Mutating a minibinder against a YheU family protein

The target was a YheU family protein from a Gammaproteobacteria bacterium: MSEKNTDTPPNNLIIPYTSLSDLALTGIIDEYISRDSSFQDGTLQVKRERVLQGLKNNDLLINYSVREQSTNIRTRLEMSEHL

The starting binder was an 87-residue minibinder: NPIIEYYLELAKELAKSSRNKFKTIKSKRDLLREINIFNAVFNYIFEEFLEKSKGYDKKEVREVKDKIEKLFEPVMKELKDILKKIQ

Modelled complex:
């Protein structure tokens, strides 16, 4: 099948991290760090850099949900399992 | 054209949901963050629309382009008004 003519608009958009201001990007990163209990010791700045490296490598993605009006960081693996 | 209408409907949903969310924001810092996120998401939708509409009738594309752009202005005006009220 070459086309999907009946699809509804996607609920979730993958937003390039480079399109966000420093204020917005840092806030999203900090929320992810605060919710993920697996982070090691280290300064907040070190943790931010690890997350940013994941975004640069496409291991982490910024998801925007239009219906929920929310941003979150998700792993690429999490996103691909919805295929 | 269903592909072109898809992006128009997505822009409408973004505009509606963002306006509702902005009314609940109590801090200037949070509002500035949400304004930036809205701009980034809207620009993403608009750029995808332009890319996916290549090769379609230019008049039809221009008409939808104008409708999408008109959704942006009222949202930004409302945001600026809310920003003025937050100390």
């Amino acid at each position: 099948m070459s086309e999907k003519n009946t699809d509804t608009p996607p609920n979730n958009l993958i937003i390039p991290y480079t399109s966000l201001s420093d204020l917005a990007l840092t806030g999203i990163i900090d929320e992810y760090i605060s919710r993920d209990s697996s982070f090691q010791d280290g300064t907040l700045q070190v943790k931010r850099e690890r997350v940013l490296q994941g975004l640069k490598n496409n291991d982490l993605l910024i998801n925007y949900s239009v219906r929920e009006q929310s941003t979150n960081i998700r792993t690429r693996l999490e996103m691909s399992e919805h295929l | 054209n269903p592909i072109i209408e898809y992006y128009l409907e997505l822009a409408k949903e973004l505009a509606k949901s963002s306006r509702n969310k902005f009314k609940t924001i109590k801090s200037k810092r949070d509002l500035l963050r949400e304004i930036n996120i809205f701009n980034a998401v809207f620009n993403y939708i608009f750029e995808e629309f332009l890319e996916k509409s290549k090769g379609y009738d230019k008049k039809e594309v221009r008409e939808v382009k104008d409708k999408i752009e008109k959704l942006f202005e009222p949202v930004m005006k409302e945001l600026k008004d809310i920003l003025k009220k937050i100390q």

The site on the target combined a helical face (S19, L23, A24, G27, E31), a largely hydrophobic patch of strand residues (L13, I15, Y64, T71) with Q69 nearby, and loop residues including P9, P10, S21 and V66. The binder's first helix lay along target P10, Y64 and Q69, while its second ran from the helical face across the strands. Every structure, gain, loss and neutral result described here was computed, and none was measured.

Each mutant was made from the running best and compared with it, beginning with the starting binder.

The binder bearing I37T was predicted to underperform the running best by a wide margin. On the binder's second helix, I37 had rested against target Y64 and T71, and the mutant could not be placed on the target with confidence. Threonine is shorter and more polar than isoleucine, so it probably filled this hydrophobic spot poorly. I37 was retained.

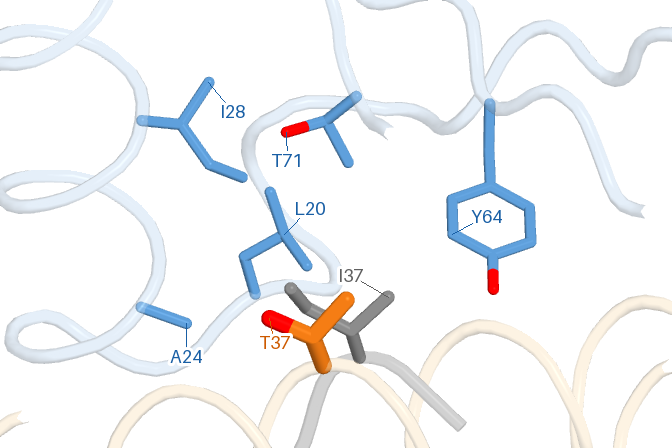
Binder mutation I37T near target I28, Y64 and T71, with the old side chain in gray, the new one in orange and target residues in blue. Only one of the repeated predictions is pictured each time, with dashes for its possible hydrogen bonds; some don't hold up in repeat predictions, and the text doesn't count them.

Swapped together into the running best, L10E and E13D severely impaired predicted binding and were discarded. On the first helix, binder L10 had grazed target P10, L13 and V66, and binder E13 had just reached V66. The mutant had no reliable binding arrangement. A new negative charge among nonpolar residues is a plausible cause, although the pair did not reveal each mutation's share.

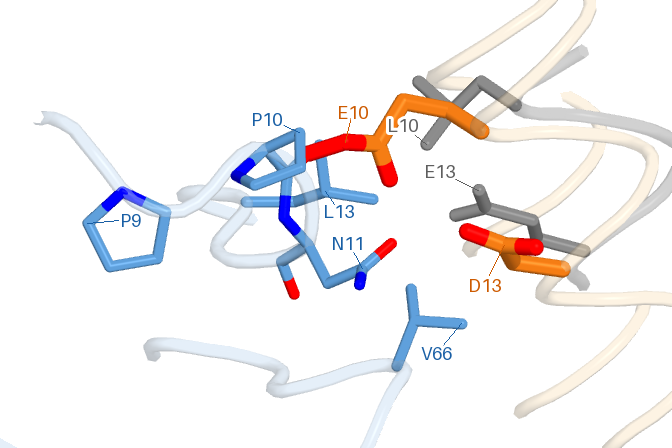
Binder mutations L10E and E13D near target P9, P10, L13 and V66.

Given E13L alone, modelled binding stayed about level. The leucine settled against target P9 and V66, where the glutamate had only brushed V66. This extra hydrophobic contact brought no evident benefit, and the binder kept E13.

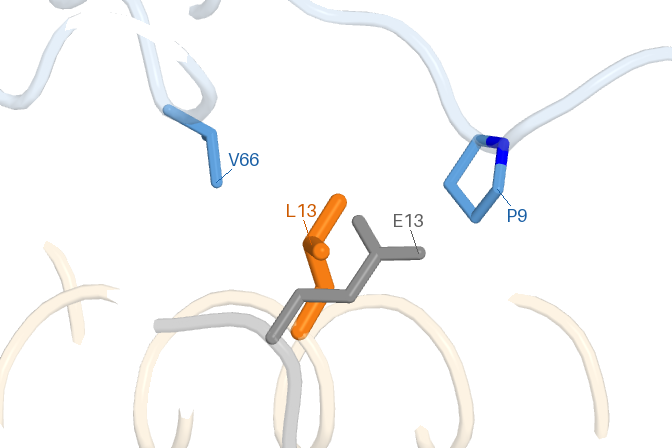
Binder mutation E13L beside target P9 and V66.

The mutant carrying L10F fell short of the running best in the prediction. Phenylalanine made fuller contact with target P10, L13 and V66 than leucine had, and binder E13 gained contact with target P9. These added contacts do not explain the loss, though a rigid ring may have been an awkward fit beside the loops. L10 stayed.

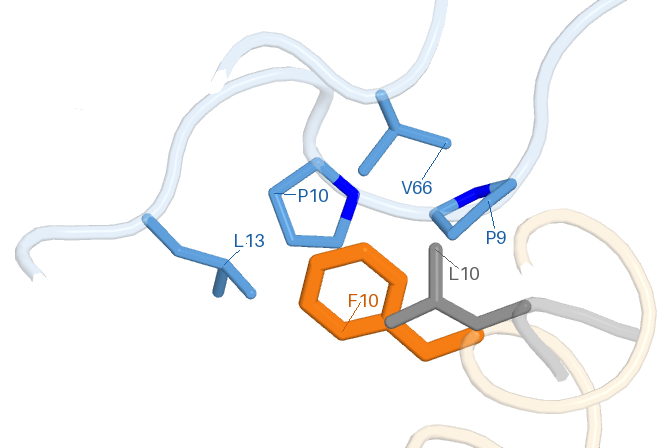
Binder mutation L10F among target P9, P10, L13 and V66.

Introducing Y6N and S17N into the first helix boosted predicted binding, and this mutant became the running best. Binder position 6 moved its contact from target P10 to P9. Position 17 still lay against target Q69 but lost the backbone hydrogen bond to it. On the second helix, binder N36 gained contact with target L20 and lost a hydrogen bond to S21, while binder A40 left target S19. Those last losses reversed in later models of the running best. The contacts offered no clear reason for the gain, and neither mutation could be credited alone.

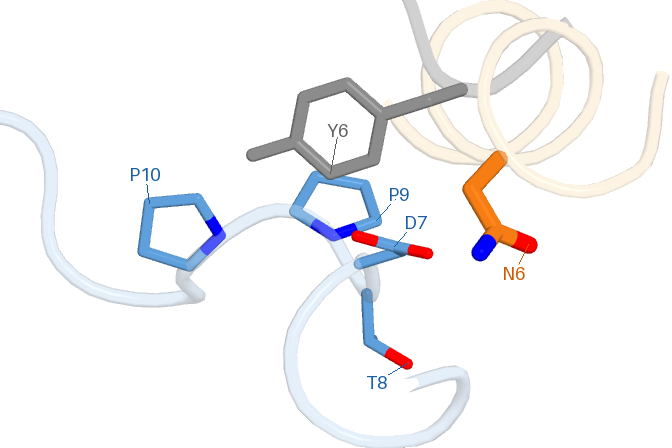
Binder mutation Y6N beside target D7, T8, P9 and P10.

With P2K, computed binding rose, and the mutation was carried forward. Position 2 lay in a loop at the binder's N-terminus, and neither proline nor lysine held a lasting contact with the target. Any effect was presumably indirect, perhaps through the added charge or a freer backbone ahead of the first helix.

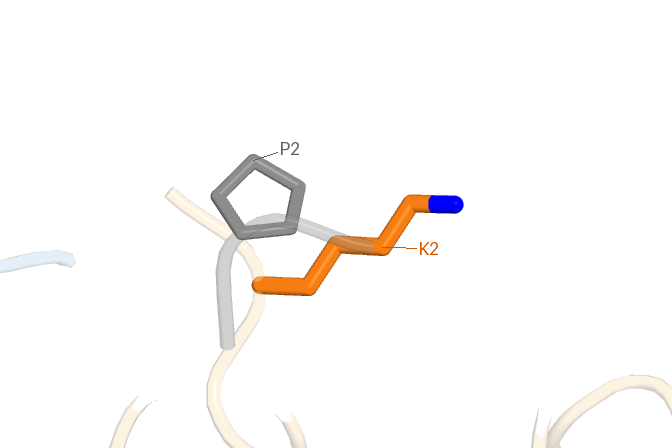
Binder mutation P2K, with no target residue close enough to be drawn.

The binder bearing R33L was predicted to do far worse than the running best. From the second helix, R33 had stretched across target L23, A24 and G27 and formed a salt bridge with E31. Leucine reached only G27. Binder N36 also lost its contact with target L20 and its hydrogen bond to the S21 backbone, although binder A40 picked up L20. Arginine was retained, and it appeared to suit this face because its long stem covered the helix while its charged tip met the glutamate.

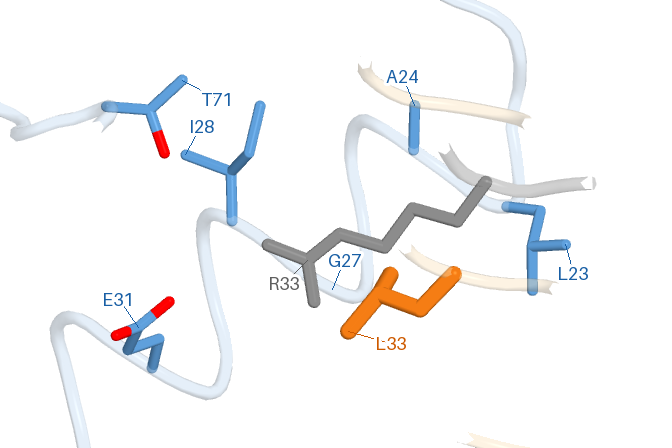
Binder mutation R33L facing target L23, A24, G27 and E31.

The D66K change left predicted binding essentially unaltered and was not adopted. This position on the binder's third helix had no persistent target contact with either side chain, which probably explains why a full reversal of charge mattered so little.

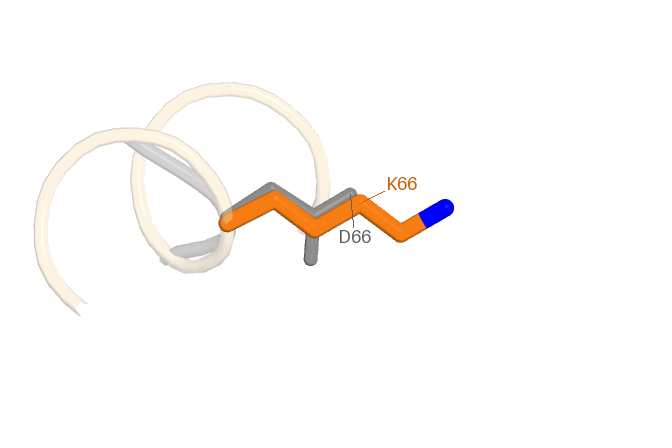
Binder mutation D66K, with no target residue near enough to appear.

Modelled binding dropped sharply with V41K. On the second helix, binder V41 had nestled against target I15 and Y64, and with lysine there the complex could not be modelled confidently. Burying a long, charged side chain against these hydrophobic strand residues would likely be costly, so valine remained.

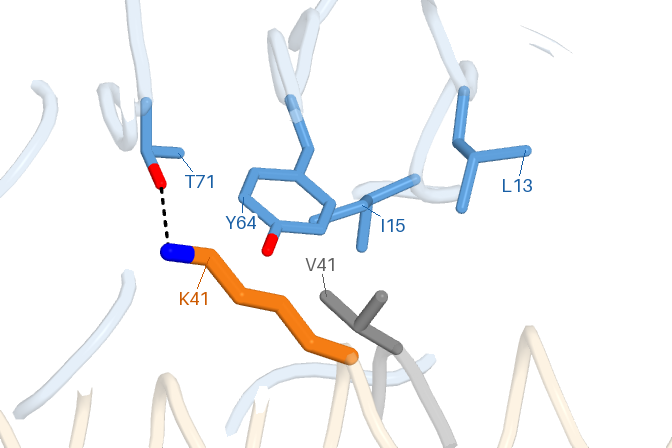
Binder mutation V41K near target L13, I15, Y64 and T71.

The mutant combining L10G and N36G trailed far behind the running best in the prediction and was set aside. Binder L10 had been lying against target P9, P10 and V66, and glycine kept no stable contact there. Binder N36 had touched target L20, S21 and A24 and hydrogen-bonded to S21, including its backbone, whereas glycine merely skimmed these residues. The salt bridge from binder R33 to target E31 and the contact of binder E13 with target V66 also vanished. New contacts from binder L32 to target L23 and from binder I37 to target I28 did not compensate. Glycine removes a side chain and tends to weaken a helix, so either mutation could have contributed.

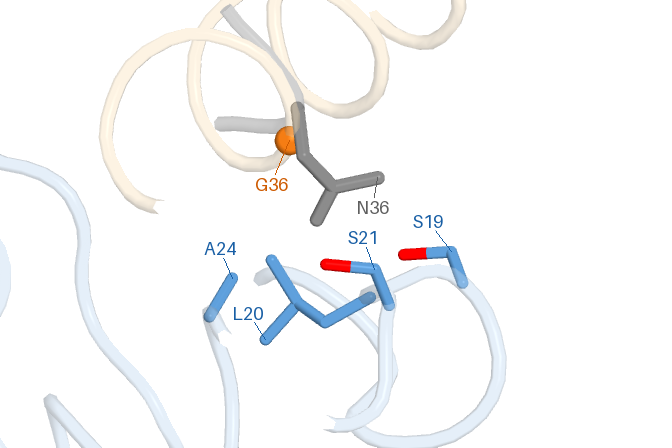
Binder mutation N36G beside target S19, L20, S21 and A24.

Placed together in the running best, N6R and I45T had little net effect on computed binding, and neither was kept. Arginine at binder position 6 touched target P9, as asparagine had. On the second helix, threonine only grazed target L13, against which I45 had sat firmly. Both positions may be tolerant, although a gain at one could have masked a loss at the other.

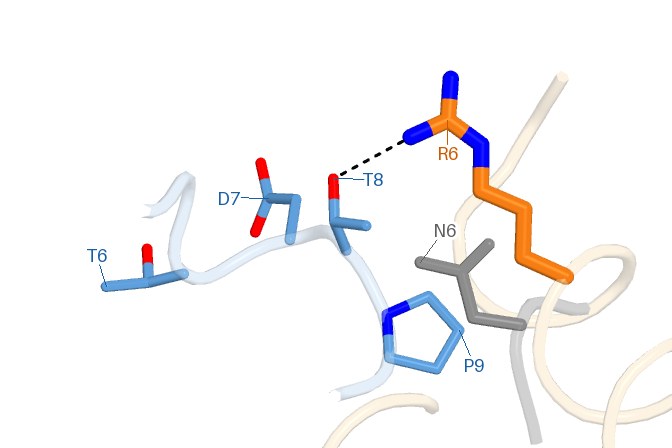
Binder mutation N6R beside target T6, D7, T8 and P9.

Given N36K and A40F, predicted binding fell steeply, and the pair was rejected. Binder N36 had supplied hydrogen bonds to target S21, and A40, one helical turn along, had sat against target S19. No dependable placement emerged for the mutant. Both replacements were larger and may have crowded the target around S19 and S21, but their separate effects were unknown.

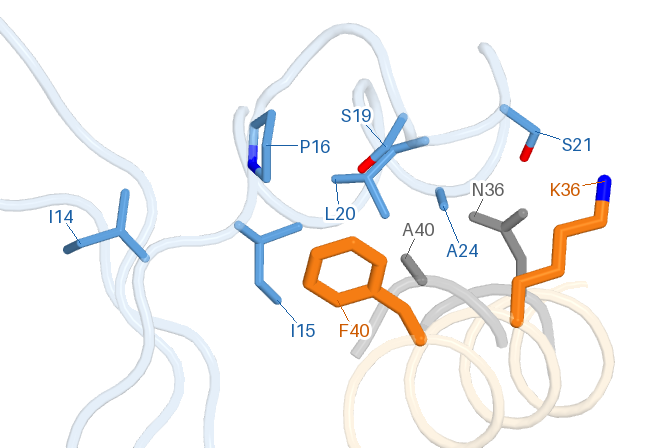
Binder mutations N36K and A40F near target I15, P16, S19, L20 and S21.

The binder bearing V41I was predicted to underperform the running best. Isoleucine still met target I15 and Y64, but binder I37 shifted from target Y64 to I28, and binder E13 lost touch with target V66. A single extra methylene group apparently disturbed the neighbouring fit. Together with V41K, this suggested that the position needed to be compact as well as nonpolar, and V41 stayed.

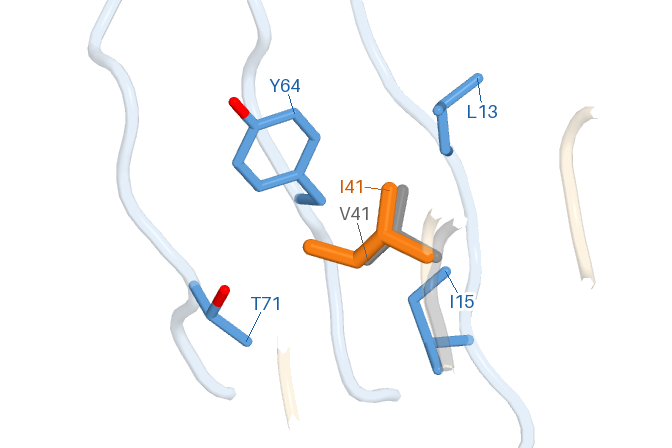
Binder mutation V41I against target L13, I15, Y64 and T71.

Swapped into the running best, N36S improved predicted binding and was carried forward. Serine kept the hydrogen bonds to target S21, including the one to its backbone, while giving up asparagine's broader contact with L20, S21 and A24. Binder L32 now reached target L23, and binder A40 reached target L20. The smaller side chain may have let the helix settle closer while still providing hydrogen bonds, a combination that neither glycine nor lysine would offer.

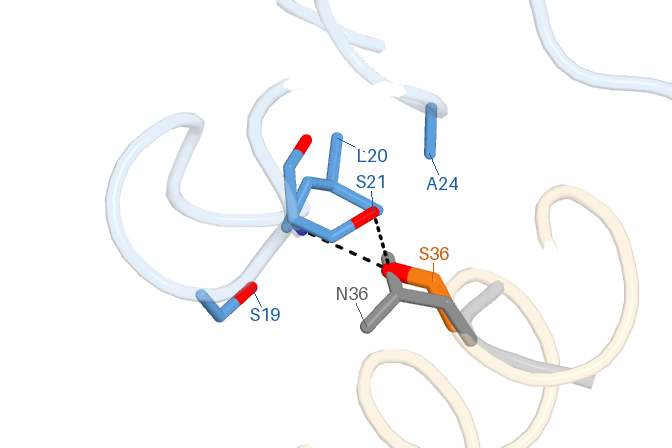
Binder mutation N36S beside target S19, L20, S21 and A24.

Computed binding held roughly steady with E13N. Binder E13 had been leaning on target V66, which the shorter asparagine scarcely reached. Neither that contact nor the negative charge seemed to count for much, and the running best was unchanged.

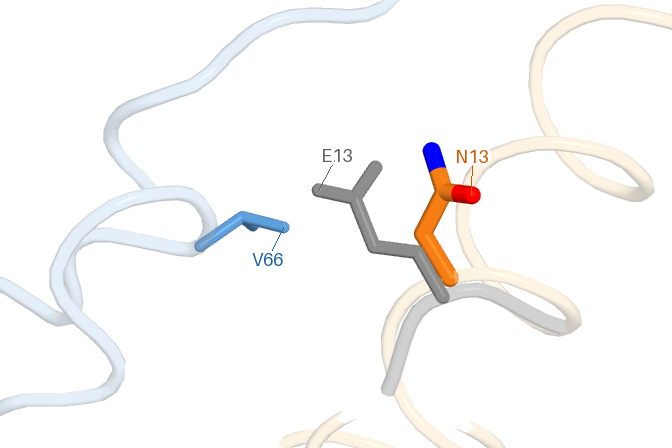
Binder mutation E13N beside target V66.

The mutant carrying K52R performed like the running best in the prediction and was not taken up. Far along the binder's second helix, lysine had made a glancing contact with target E3, and arginine made an equally faint one with target K4. The swap preserved the charge at the fringe of the interface, where little seemed to be at stake.

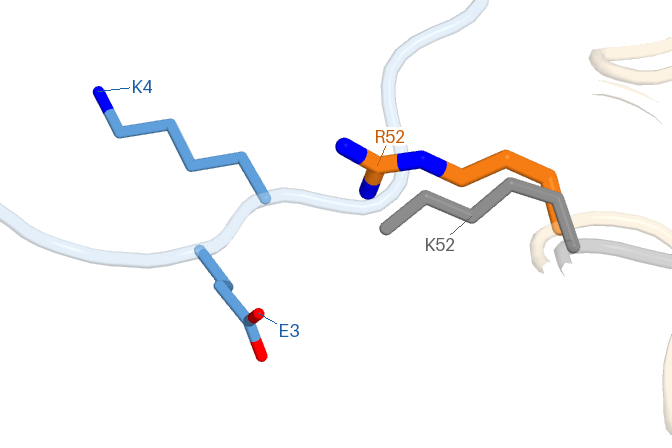
Binder mutation K52R near target E3 and K4.

The E13M change did not appreciably alter modelled binding, so E13 remained. Methionine lay against target V66 just as glutamate had. With leucine and asparagine also neutral, this binder position appeared to accept polar and nonpolar side chains alike.

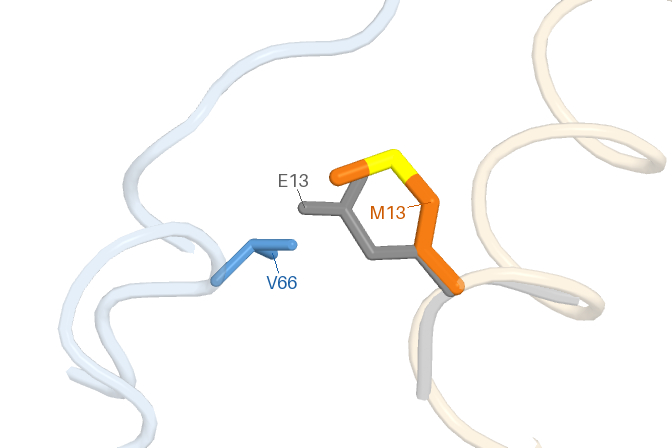
Binder mutation E13M beside target V66.

With N17D, predicted binding stayed about level, and N17 was kept. Aspartate has nearly the shape of asparagine and preserved the binder's contact with target Q69. The added charge was apparently tolerated beside this polar residue without being useful.

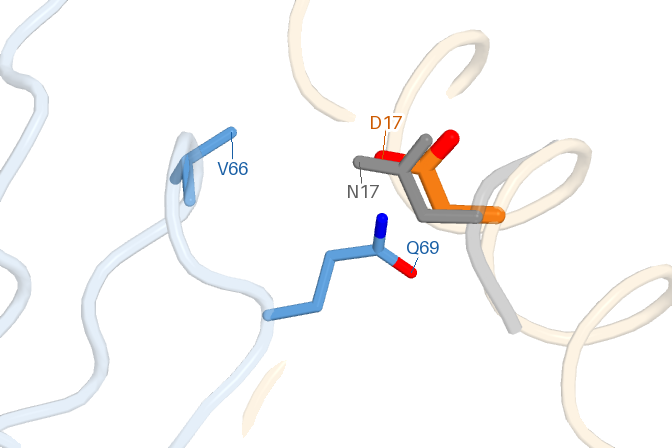
Binder mutation N17D near target V66 and Q69.

The best design overall was the N36S mutant, which also carried P2K, Y6N and S17N. It was predicted to bind far better than the starting binder, and its interface was modelled with confidence. Its sequence was: NKIIENYLELAKELAKNSRNKFKTIKSKRDLLREISIFNAVFNYIFEEFLEKSKGYDKKEVREVKDKIEKLFEPVMKELKDILKKIQ

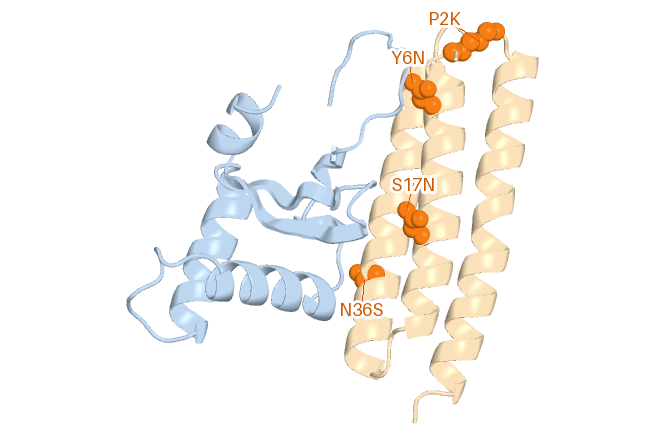
The whole final complex, with the target in pale blue, the binder in pale orange and the side chains that differ from the start as orange spheres.

For this target, the predictions favored a binder whose second helix carried three features. The first was a snug hydrophobic pair, with I37 against target Y64 and T71 and V41 against target I15 and Y64. The second was a long, positively charged R33 reaching target E31. The third was a small hydrogen-bonding residue at position 36, with serine the best tried, facing target S21. Binder L14, K21, R29, L32 and Y44 also touched the target in the final model, but were never mutated.

On the first helix, the predictions preferred leucine at position 10, against target P9, P10 and V66. They also favored asparagines at positions 6 and 17, judged as a pair, with N6 hydrogen-bonding to the backbone of target T8 in the final model. Lysine at position 2 was favored for reasons the contacts did not show. Binder positions 13, 17, 52 and 66 tolerated the single mutations tried.

The predictions argued against threonine at binder position 37, charge or extra bulk at 41, leucine at 33 and phenylalanine at 10. On the weaker evidence of paired mutations, they also disfavored an acid at 10, glycines at 10 and 36, and large side chains at 36 and 40. Added contact alone was a poor guide, and side chains that matched the space and polarity of their part of the site tended to fare best in the models.